Student: The target is small ribosomal subunit protein bS6 from Onion yellows phytoplasma.

Target sequence: MKKYEIMYILRPNLDSKDVKKINDTLQNVFLQAPNQILEQNEIGLKDLAYLIDNHKKGYYNWLMVKADNDAVLEFNRIVKITEEIIRFIFIKDKE

Starting minibinder: QEEFEKLRKQFPDAAVLPDEDGNPFYVGKPKPNKEADEFLSKSTRRLIARAHRAARKSMELKIKLFEALDHFVHTLDVKELAKRLKKIIRLQ

The predicted pose of the binder on its target:
């Protein structure tokens, strides 16, 4: 089990139902024991520092999780097949 | 080093960047420069670690850190990365 900070950005032209569906799908990865979501912040729509796929804005989301390797691999699998996610970063904490 | 190599295998479509302490950061989508870590000096990796610590309690600084790292893996502009990291440290 390791602690990660995750930030992911969705494209800006999603309605609230689509955003909720994607966020629920990603967060559910970390709800299966022994994984745990420690903190969550739906930051919302913000200007991008530069264009991503011709988008000037992105929908920012932040999570702090404890996750095993299987959960990290599953999150990555979902991100790879989810076109609405235009960026992500994982930062592994020391603890 | 071993943890860094494991992450590269787990996330083949991402750029993996170490800080000075070896804590991995990785950024995916779209097509980052996967060899971006080769452009980081020891001093720049130290700045990453300091900026990460500075951003611990502030969501705005976390966003700035993410954007600095994402910009770097797509541009390889080390001077701009260092500038952004120093700003994060100053704003804490």
């Amino acid at each position: 089990m390791k602690k990660y900070e995750i930030m992911y950005i969705l494209r800006p032209n999603l309605d609230s139902k689509d955003v909720k569906k994607i966020n629920d799908t990603l967060q559910n990865v970390f709800l299966q024991a022994p994984n745990q979501i420690l903190e969550q912040n739906e930051i919302g729509l913000k200007d991008l520092a530069y264009l991503i796929d011709n988008h000037k804005k992105g929908y920012y989301n932040w999570l702090m999780v404890k996750a095993d390797n299987d959960a990290v691999l599953e999150f990555n699998r979902i991100v790879k097949i989810t076109e609405e996610i235009i960026r992500f970063i994982f930062i592994k904490d020391k603890e | 080093q071993e943890e860094f190599e494991k992450l590269r295998k787990q996330f083949p479509d991402a750029a993996v960047l170490p800080d000075e302490d070896g804590n991995p950061f990785y950024v995916g989508k779209p097509k980052p420069n996967k060899e971006a870590d080769e452009f980081l000096s020891k001093s720049t990796r130290r700045l990453i670690a300091r900026a990460h610590r500075a951003a611990r309690k502030s969501m705005e600084l976390k966003i700035k850190l993410f954007e600095a790292l994402d910009h770097f893996v797509h541009t390889l502009d080390v001077k701009e990365l260092a500038k952004r990291l120093k700003k994060i440290i100053r704003l804490q």

All structures and rankings here are predictions, untested by experiment.

What happens when the first step changes the binder's histidine 74 to valine?

Tutor: His74, in helix 3, lies against the target's Arg87 and hydrogen bonds to it. The substitution is predicted to be neutral, so the starting design remains the reference, the best so far and the basis for the next step. Valine only grazes the target's Tyr50 and Arg87, suggesting that the hydrogen bond is dispensable.

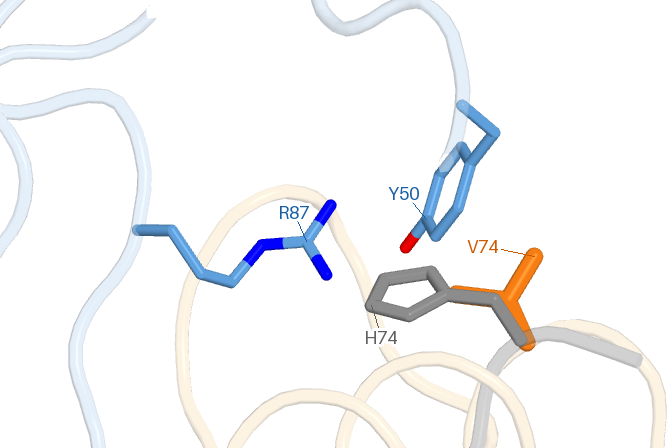
Histidine 74 to valine, with the old side chain in gray, the new one in orange, and target residues Tyr50 and Arg87 in blue. These views use one predicted model apiece and draw its polar contacts as dashes; the text goes by what most predictions agree on, which may be fewer bonds.

Student: What about tyrosine 26 to valine?

Tutor: Tyr26, in binder strand 2, meets the target's Phe90 through both backbone hydrogen bonding and side-chain contact. The variant ranks far better and becomes the reference. Valine keeps both interactions, while binder Lys6 now reaches target Asn69, and binder Leu7 meets target Tyr4 and Phe90. A compact, beta-branched residue probably suits the strand and lets helix 1 settle against the target.

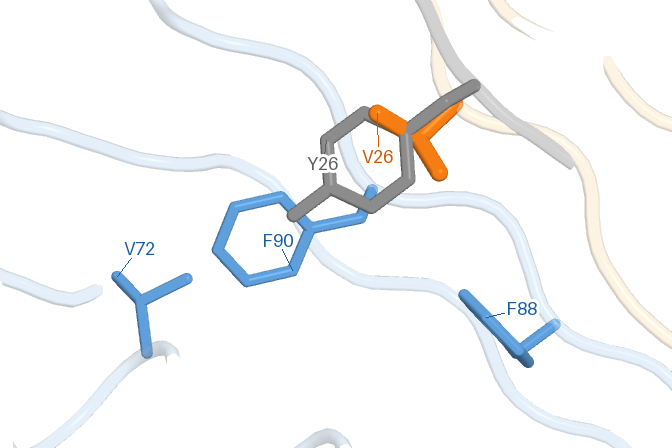
Tyrosine 26 to valine, with target Val72, Phe88 and Phe90.

Student: And methionine 59 to threonine?

Tutor: Met59, in binder helix 3, rests on the target's Asn41, Ile43 and Trp62. The ranking hardly moves, and methionine stays. Threonine touches Ile43 and hydrogen bonds to Asn41, a polar gain that may offset the lost nonpolar contact.

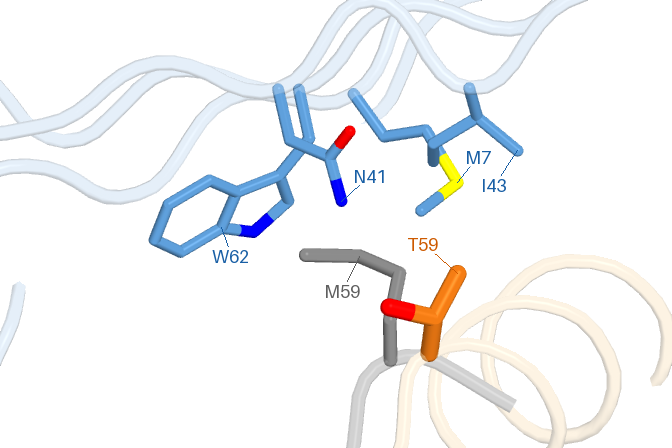
Methionine 59 to threonine, near target Met7, Asn41, Ile43 and Trp62.

Student: How does phenylalanine 66 to asparagine fare?

Tutor: From the same helix, Phe66 nestles among the target's Met7, Ile9, Tyr60, Arg87, Phe88 and Ile89. This design scores far below the reference and is dropped. Asparagine reaches only Met7 and Ile89, and the binder's Leu7 and Asn23 lose contacts too. A small polar amide seems a poor replacement for a ring in this largely hydrophobic patch.

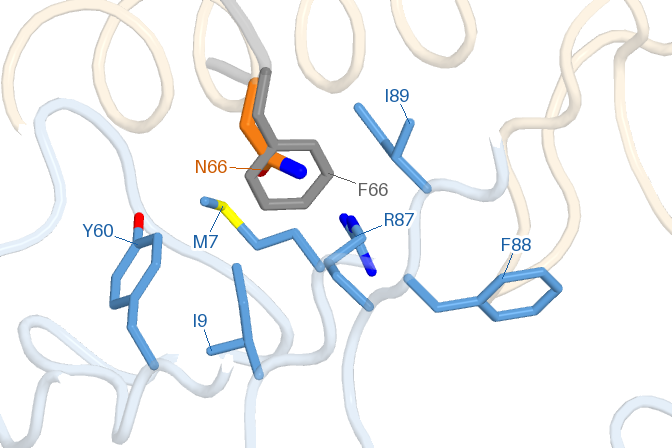
Phenylalanine 66 to asparagine, among target Met7, Ile9, Tyr60, Arg87, Phe88 and Ile89.

Student: What does phenylalanine 11 to methionine do?

Tutor: Phe11, in the loop after binder helix 1, contacts the target's Val72, Phe75, Asn76, Phe88 and Phe90. The substitution is predicted to be deleterious, so phenylalanine is retained. Methionine loses Val72 but keeps the rest. Its flexible chain may fit these aromatic neighbors less snugly than a flat ring.

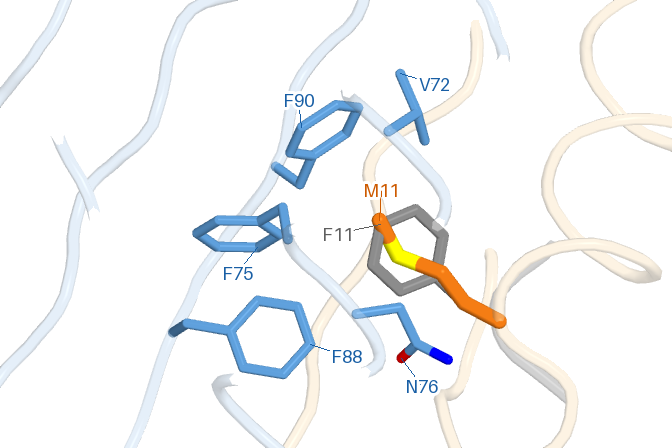
Phenylalanine 11 to methionine, with target Val72, Phe75, Asn76, Phe88 and Phe90.

Student: And changing glycine 28 to glutamine?

Tutor: Gly28, in binder strand 2, pairs its backbone with that of target Phe88. Glutamine ranks far worse and is not kept. It preserves the pairing, touches Phe88 and hydrogen bonds to target Asn76, yet the binder's Leu7 and Gln10 lose contacts. The added bulk may push helix 1 away, costing more than the new hydrogen bond offers.

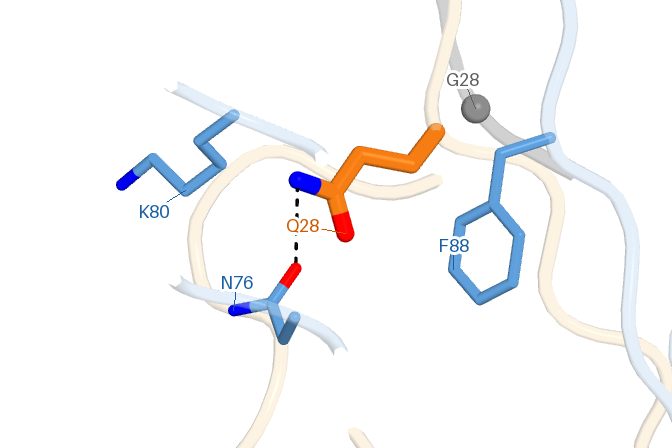
Glycine 28 to glutamine, beside target Asn76, Lys80 and Phe88.

Student: What comes of proline 30 to glycine?

Tutor: Pro30, in the loop beyond that strand, leans on the target's Arg87. The variant scores above the reference and replaces it. Glycine itself only brushes target Ile86 and Arg87. However, binder Lys29 now lies against Arg87, and binder Glu67 gains hydrogen bonds to target Ala49 and Tyr50, although some contacts elsewhere disappear. Removing the rigid proline may let the binder seat itself more favorably.

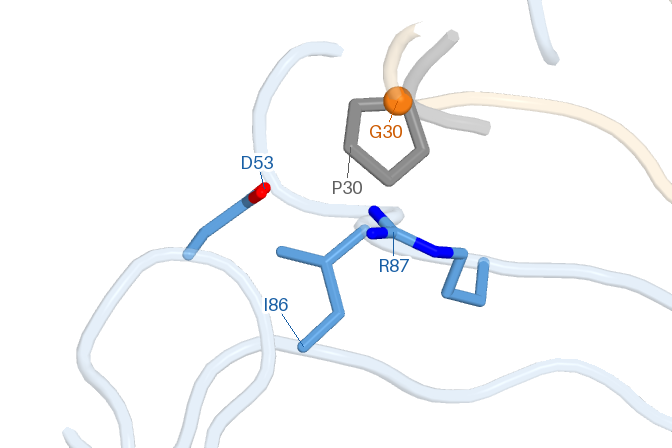
Proline 30 to glycine, with target Asp53, Ile86 and Arg87.

Student: How about isoleucine 63 to valine?

Tutor: Ile63, in binder helix 3, touches the target's Met7, Ile43 and Tyr60. The two designs rank about equally, so isoleucine stays. Valine trades Ile43 for target Lys46 and keeps the others, apparently enough for a slightly smaller hydrophobic residue to serve.

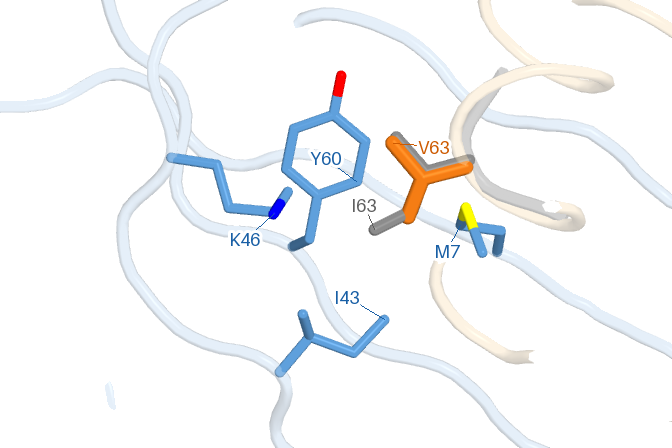
Isoleucine 63 to valine, near target Met7, Ile43, Lys46 and Tyr60.

Student: What if the step is valine 26 to tryptophan?

Tutor: In the current reference, binder Val26 touches target Phe88 and Phe90 and pairs with the latter's backbone. Tryptophan ranks worse, leaving valine in place. It keeps those interactions and adds target Tyr4, but the binder's Lys6, Leu7 and Gln10 all lose contacts. As with tyrosine, a large ring here probably crowds helix 1.

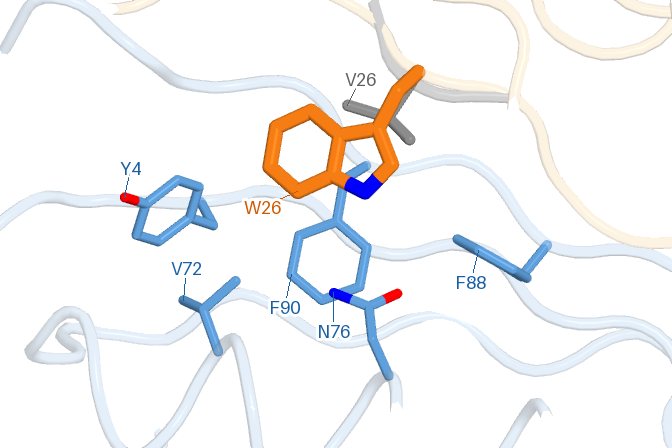
Valine 26 to tryptophan, among target Tyr4, Val72, Asn76, Phe88 and Phe90.

Student: And glutamine 10 to asparagine?

Tutor: Gln10, in binder helix 1, lies against the target's Val72 and Leu73, and its backbone hydrogen bonds to Asn76. The predicted effect is neutral, and the reference stands. Asparagine gives up Val72 and bonds to target Asn69, while binder Lys6 loses its own bond to that residue. The exchanges may roughly cancel.

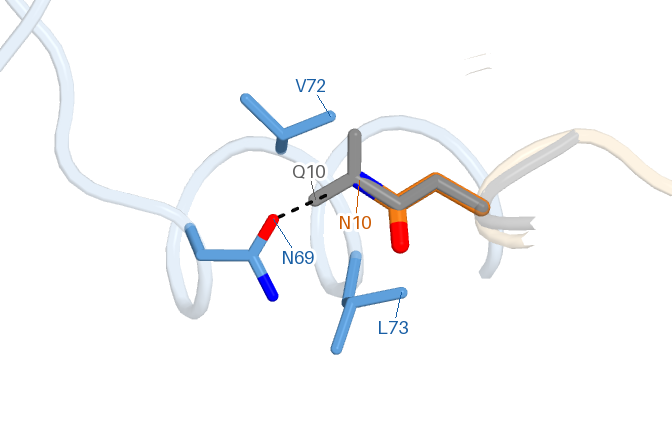
Glutamine 10 to asparagine, with target Asn69, Val72 and Leu73.

Student: Where does aspartate 13 to glutamate rank?

Tutor: Asp13, in a binder loop, forms a salt bridge with target Lys80. The variant scores about level with the reference and is not adopted. Glutamate keeps the bridge and also lies along the lysine, so either length of acidic side chain appears adequate.

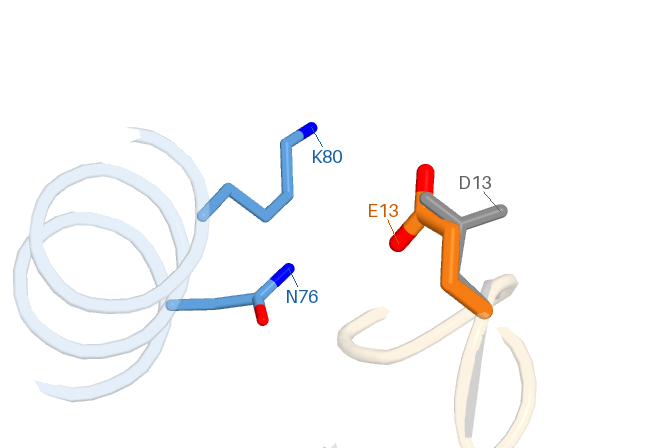
Aspartate 13 to glutamate, beside target Asn76 and Lys80.

Student: What about histidine 71 to lysine?

Tutor: His71, in binder helix 3, rests against target Tyr50 and hydrogen bonds to it through the binder backbone. The ranking is essentially unchanged, and histidine remains. Lysine preserves both interactions, which suggests that neither requires the ring.

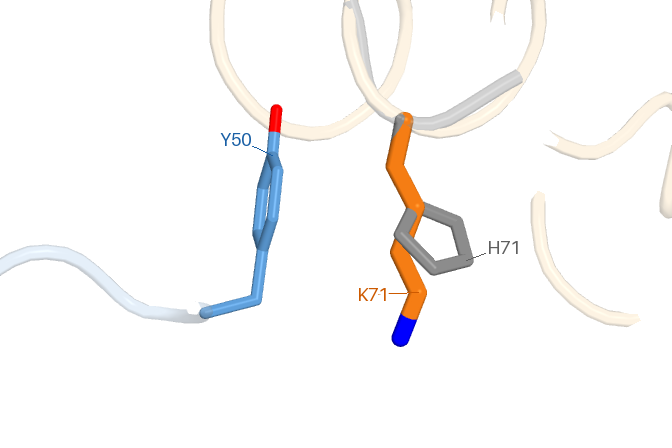
Histidine 71 to lysine, next to target Tyr50.

Student: How does glutamate 3 to glutamine compare?

Tutor: Glu3, in binder helix 1, makes a salt bridge with target Lys2 and touches Lys92. This is predicted to be neutral, so the reference holds. Glutamine keeps the Lys92 contact but loses the bridge, which probably contributes little, as is common for charge pairs exposed to water.

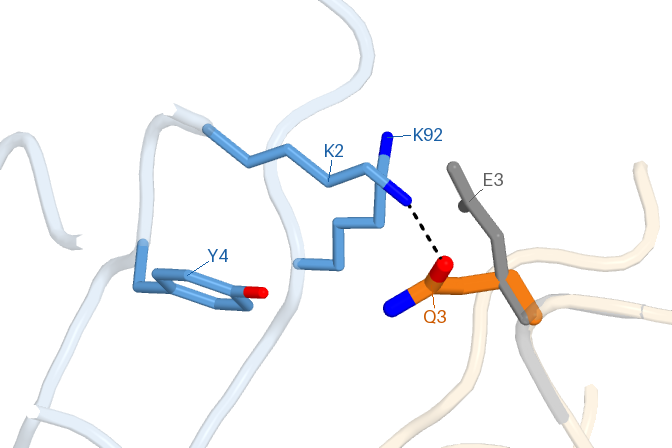
Glutamate 3 to glutamine, with target Lys2, Tyr4 and Lys92.

Student: And proline 24 to leucine?

Tutor: Pro24, in binder strand 2, touches target Lys92 and pairs with its backbone. The substitution is predicted to be beneficial, giving a new reference. Leucine keeps only the backbone bond, but binder Asn23 gains contact with target Asp93 and a hydrogen bond to the Lys94 backbone, and binder Phe25 reaches target Ile89. Lifting proline's backbone restriction may help the strand align.

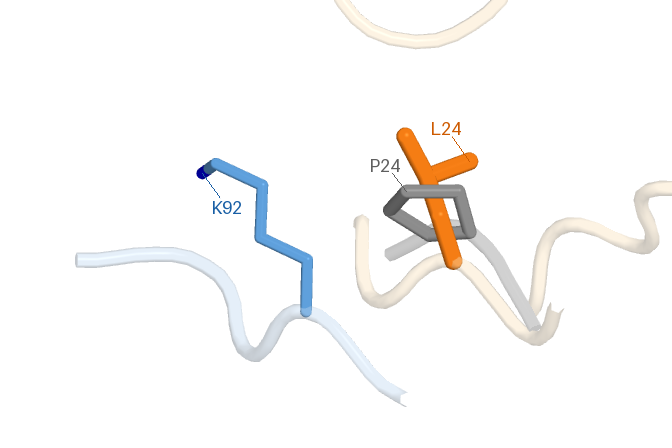
Proline 24 to leucine, beside target Lys92.

Student: What happens with phenylalanine 11 to leucine?

Tutor: Binder Phe11 still sits among the target's Val72, Phe75, Asn76, Phe88 and Phe90. Leucine scores below the reference and is set aside. It retains only Asn76 and Phe90, and the binder's Lys6 and Gln10 lose hydrogen bonds. Together with methionine, this suggests that hydrophobicity alone cannot replace the ring's size and shape.

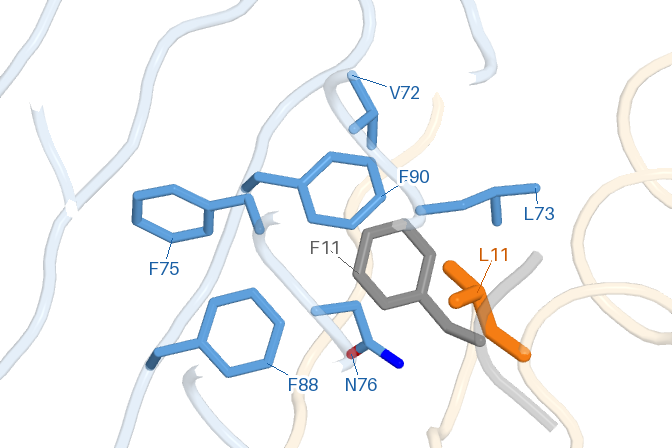
Phenylalanine 11 to leucine, among target Val72, Leu73, Phe75, Asn76, Phe88 and Phe90.

Student: How about lysine 6 to glutamate?

Tutor: Lys6, in binder helix 1, hydrogen bonds to target Asn69. Reversing the charge leaves the ranking about the same, and lysine is kept. Glutamate forms a salt bridge with target Lys2 instead, while binder Gln10 picks up Asn69, plausibly compensating.

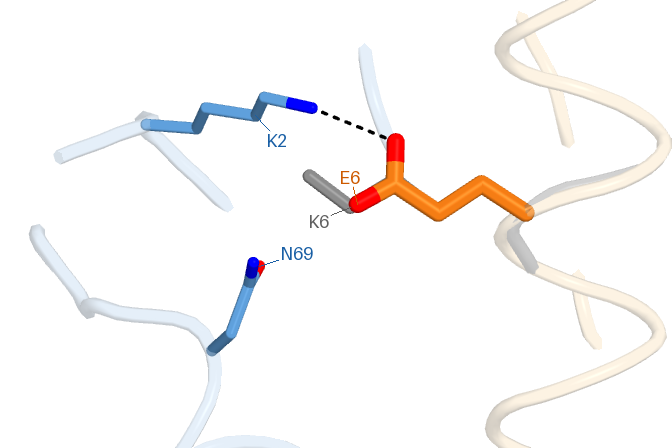
Lysine 6 to glutamate, with target Lys2 and Asn69.

Student: And valine 26 to lysine?

Tutor: Binder Val26 lies against target Phe90, with their backbones paired. Lysine ranks worse, so valine stays. Both interactions survive, but binder Phe11 loses target Phe75, and binder Glu67 loses its bond to target Ala49. The local contacts do not explain the drop, though a long, charged chain may be ill suited to this tight, nonpolar spot.

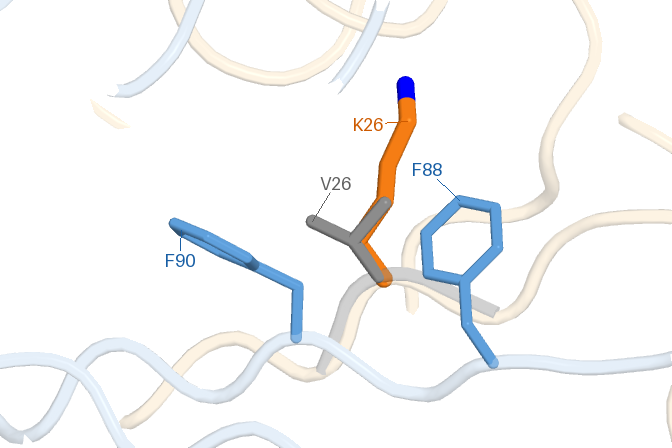
Valine 26 to lysine, near target Phe88 and Phe90.

Student: Which design is best overall?

Tutor: The one combining tyrosine 26 to valine, proline 30 to glycine and proline 24 to leucine. It ranks far better than the start, and its interface is predicted with confidence.

Final sequence: QEEFEKLRKQFPDAAVLPDEDGNLFVVGKGKPNKEADEFLSKSTRRLIARAHRAARKSMELKIKLFEALDHFVHTLDVKELAKRLKKIIRLQ

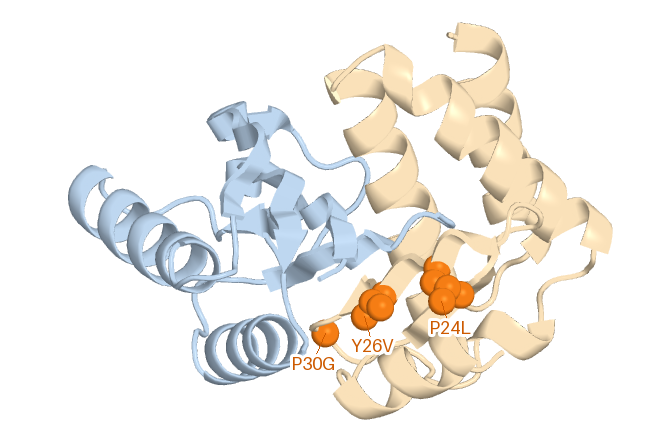
The final complex, with the target in pale blue, the binder in pale orange, and side chains that differ from the start as orange spheres.

Student: What does this target want from a binder?

Tutor: The predictions favor a binder strand whose positions 24, 26 and 28 pair with the backbone of target Lys92, Phe90 and Phe88. Position 26 does best with compact, nonpolar valine, and position 28 with glycine. Leucine at 24 and glycine at 30 are each preferred over proline.

They also favor phenylalanine at binder positions 11 and 66, the former against target Val72, Phe75, Phe88 and Phe90, the latter against Met7, Ile9, Tyr60 and Ile89. Binder positions 3, 6, 10, 13, 59, 63, 71 and 74 tolerate the one alternative tried at each.

The changes to avoid, on these predictions, are large rings or lysine at 26, a bulky residue such as glutamine at 28, aliphatic replacements at 11, and a small polar side chain at 66.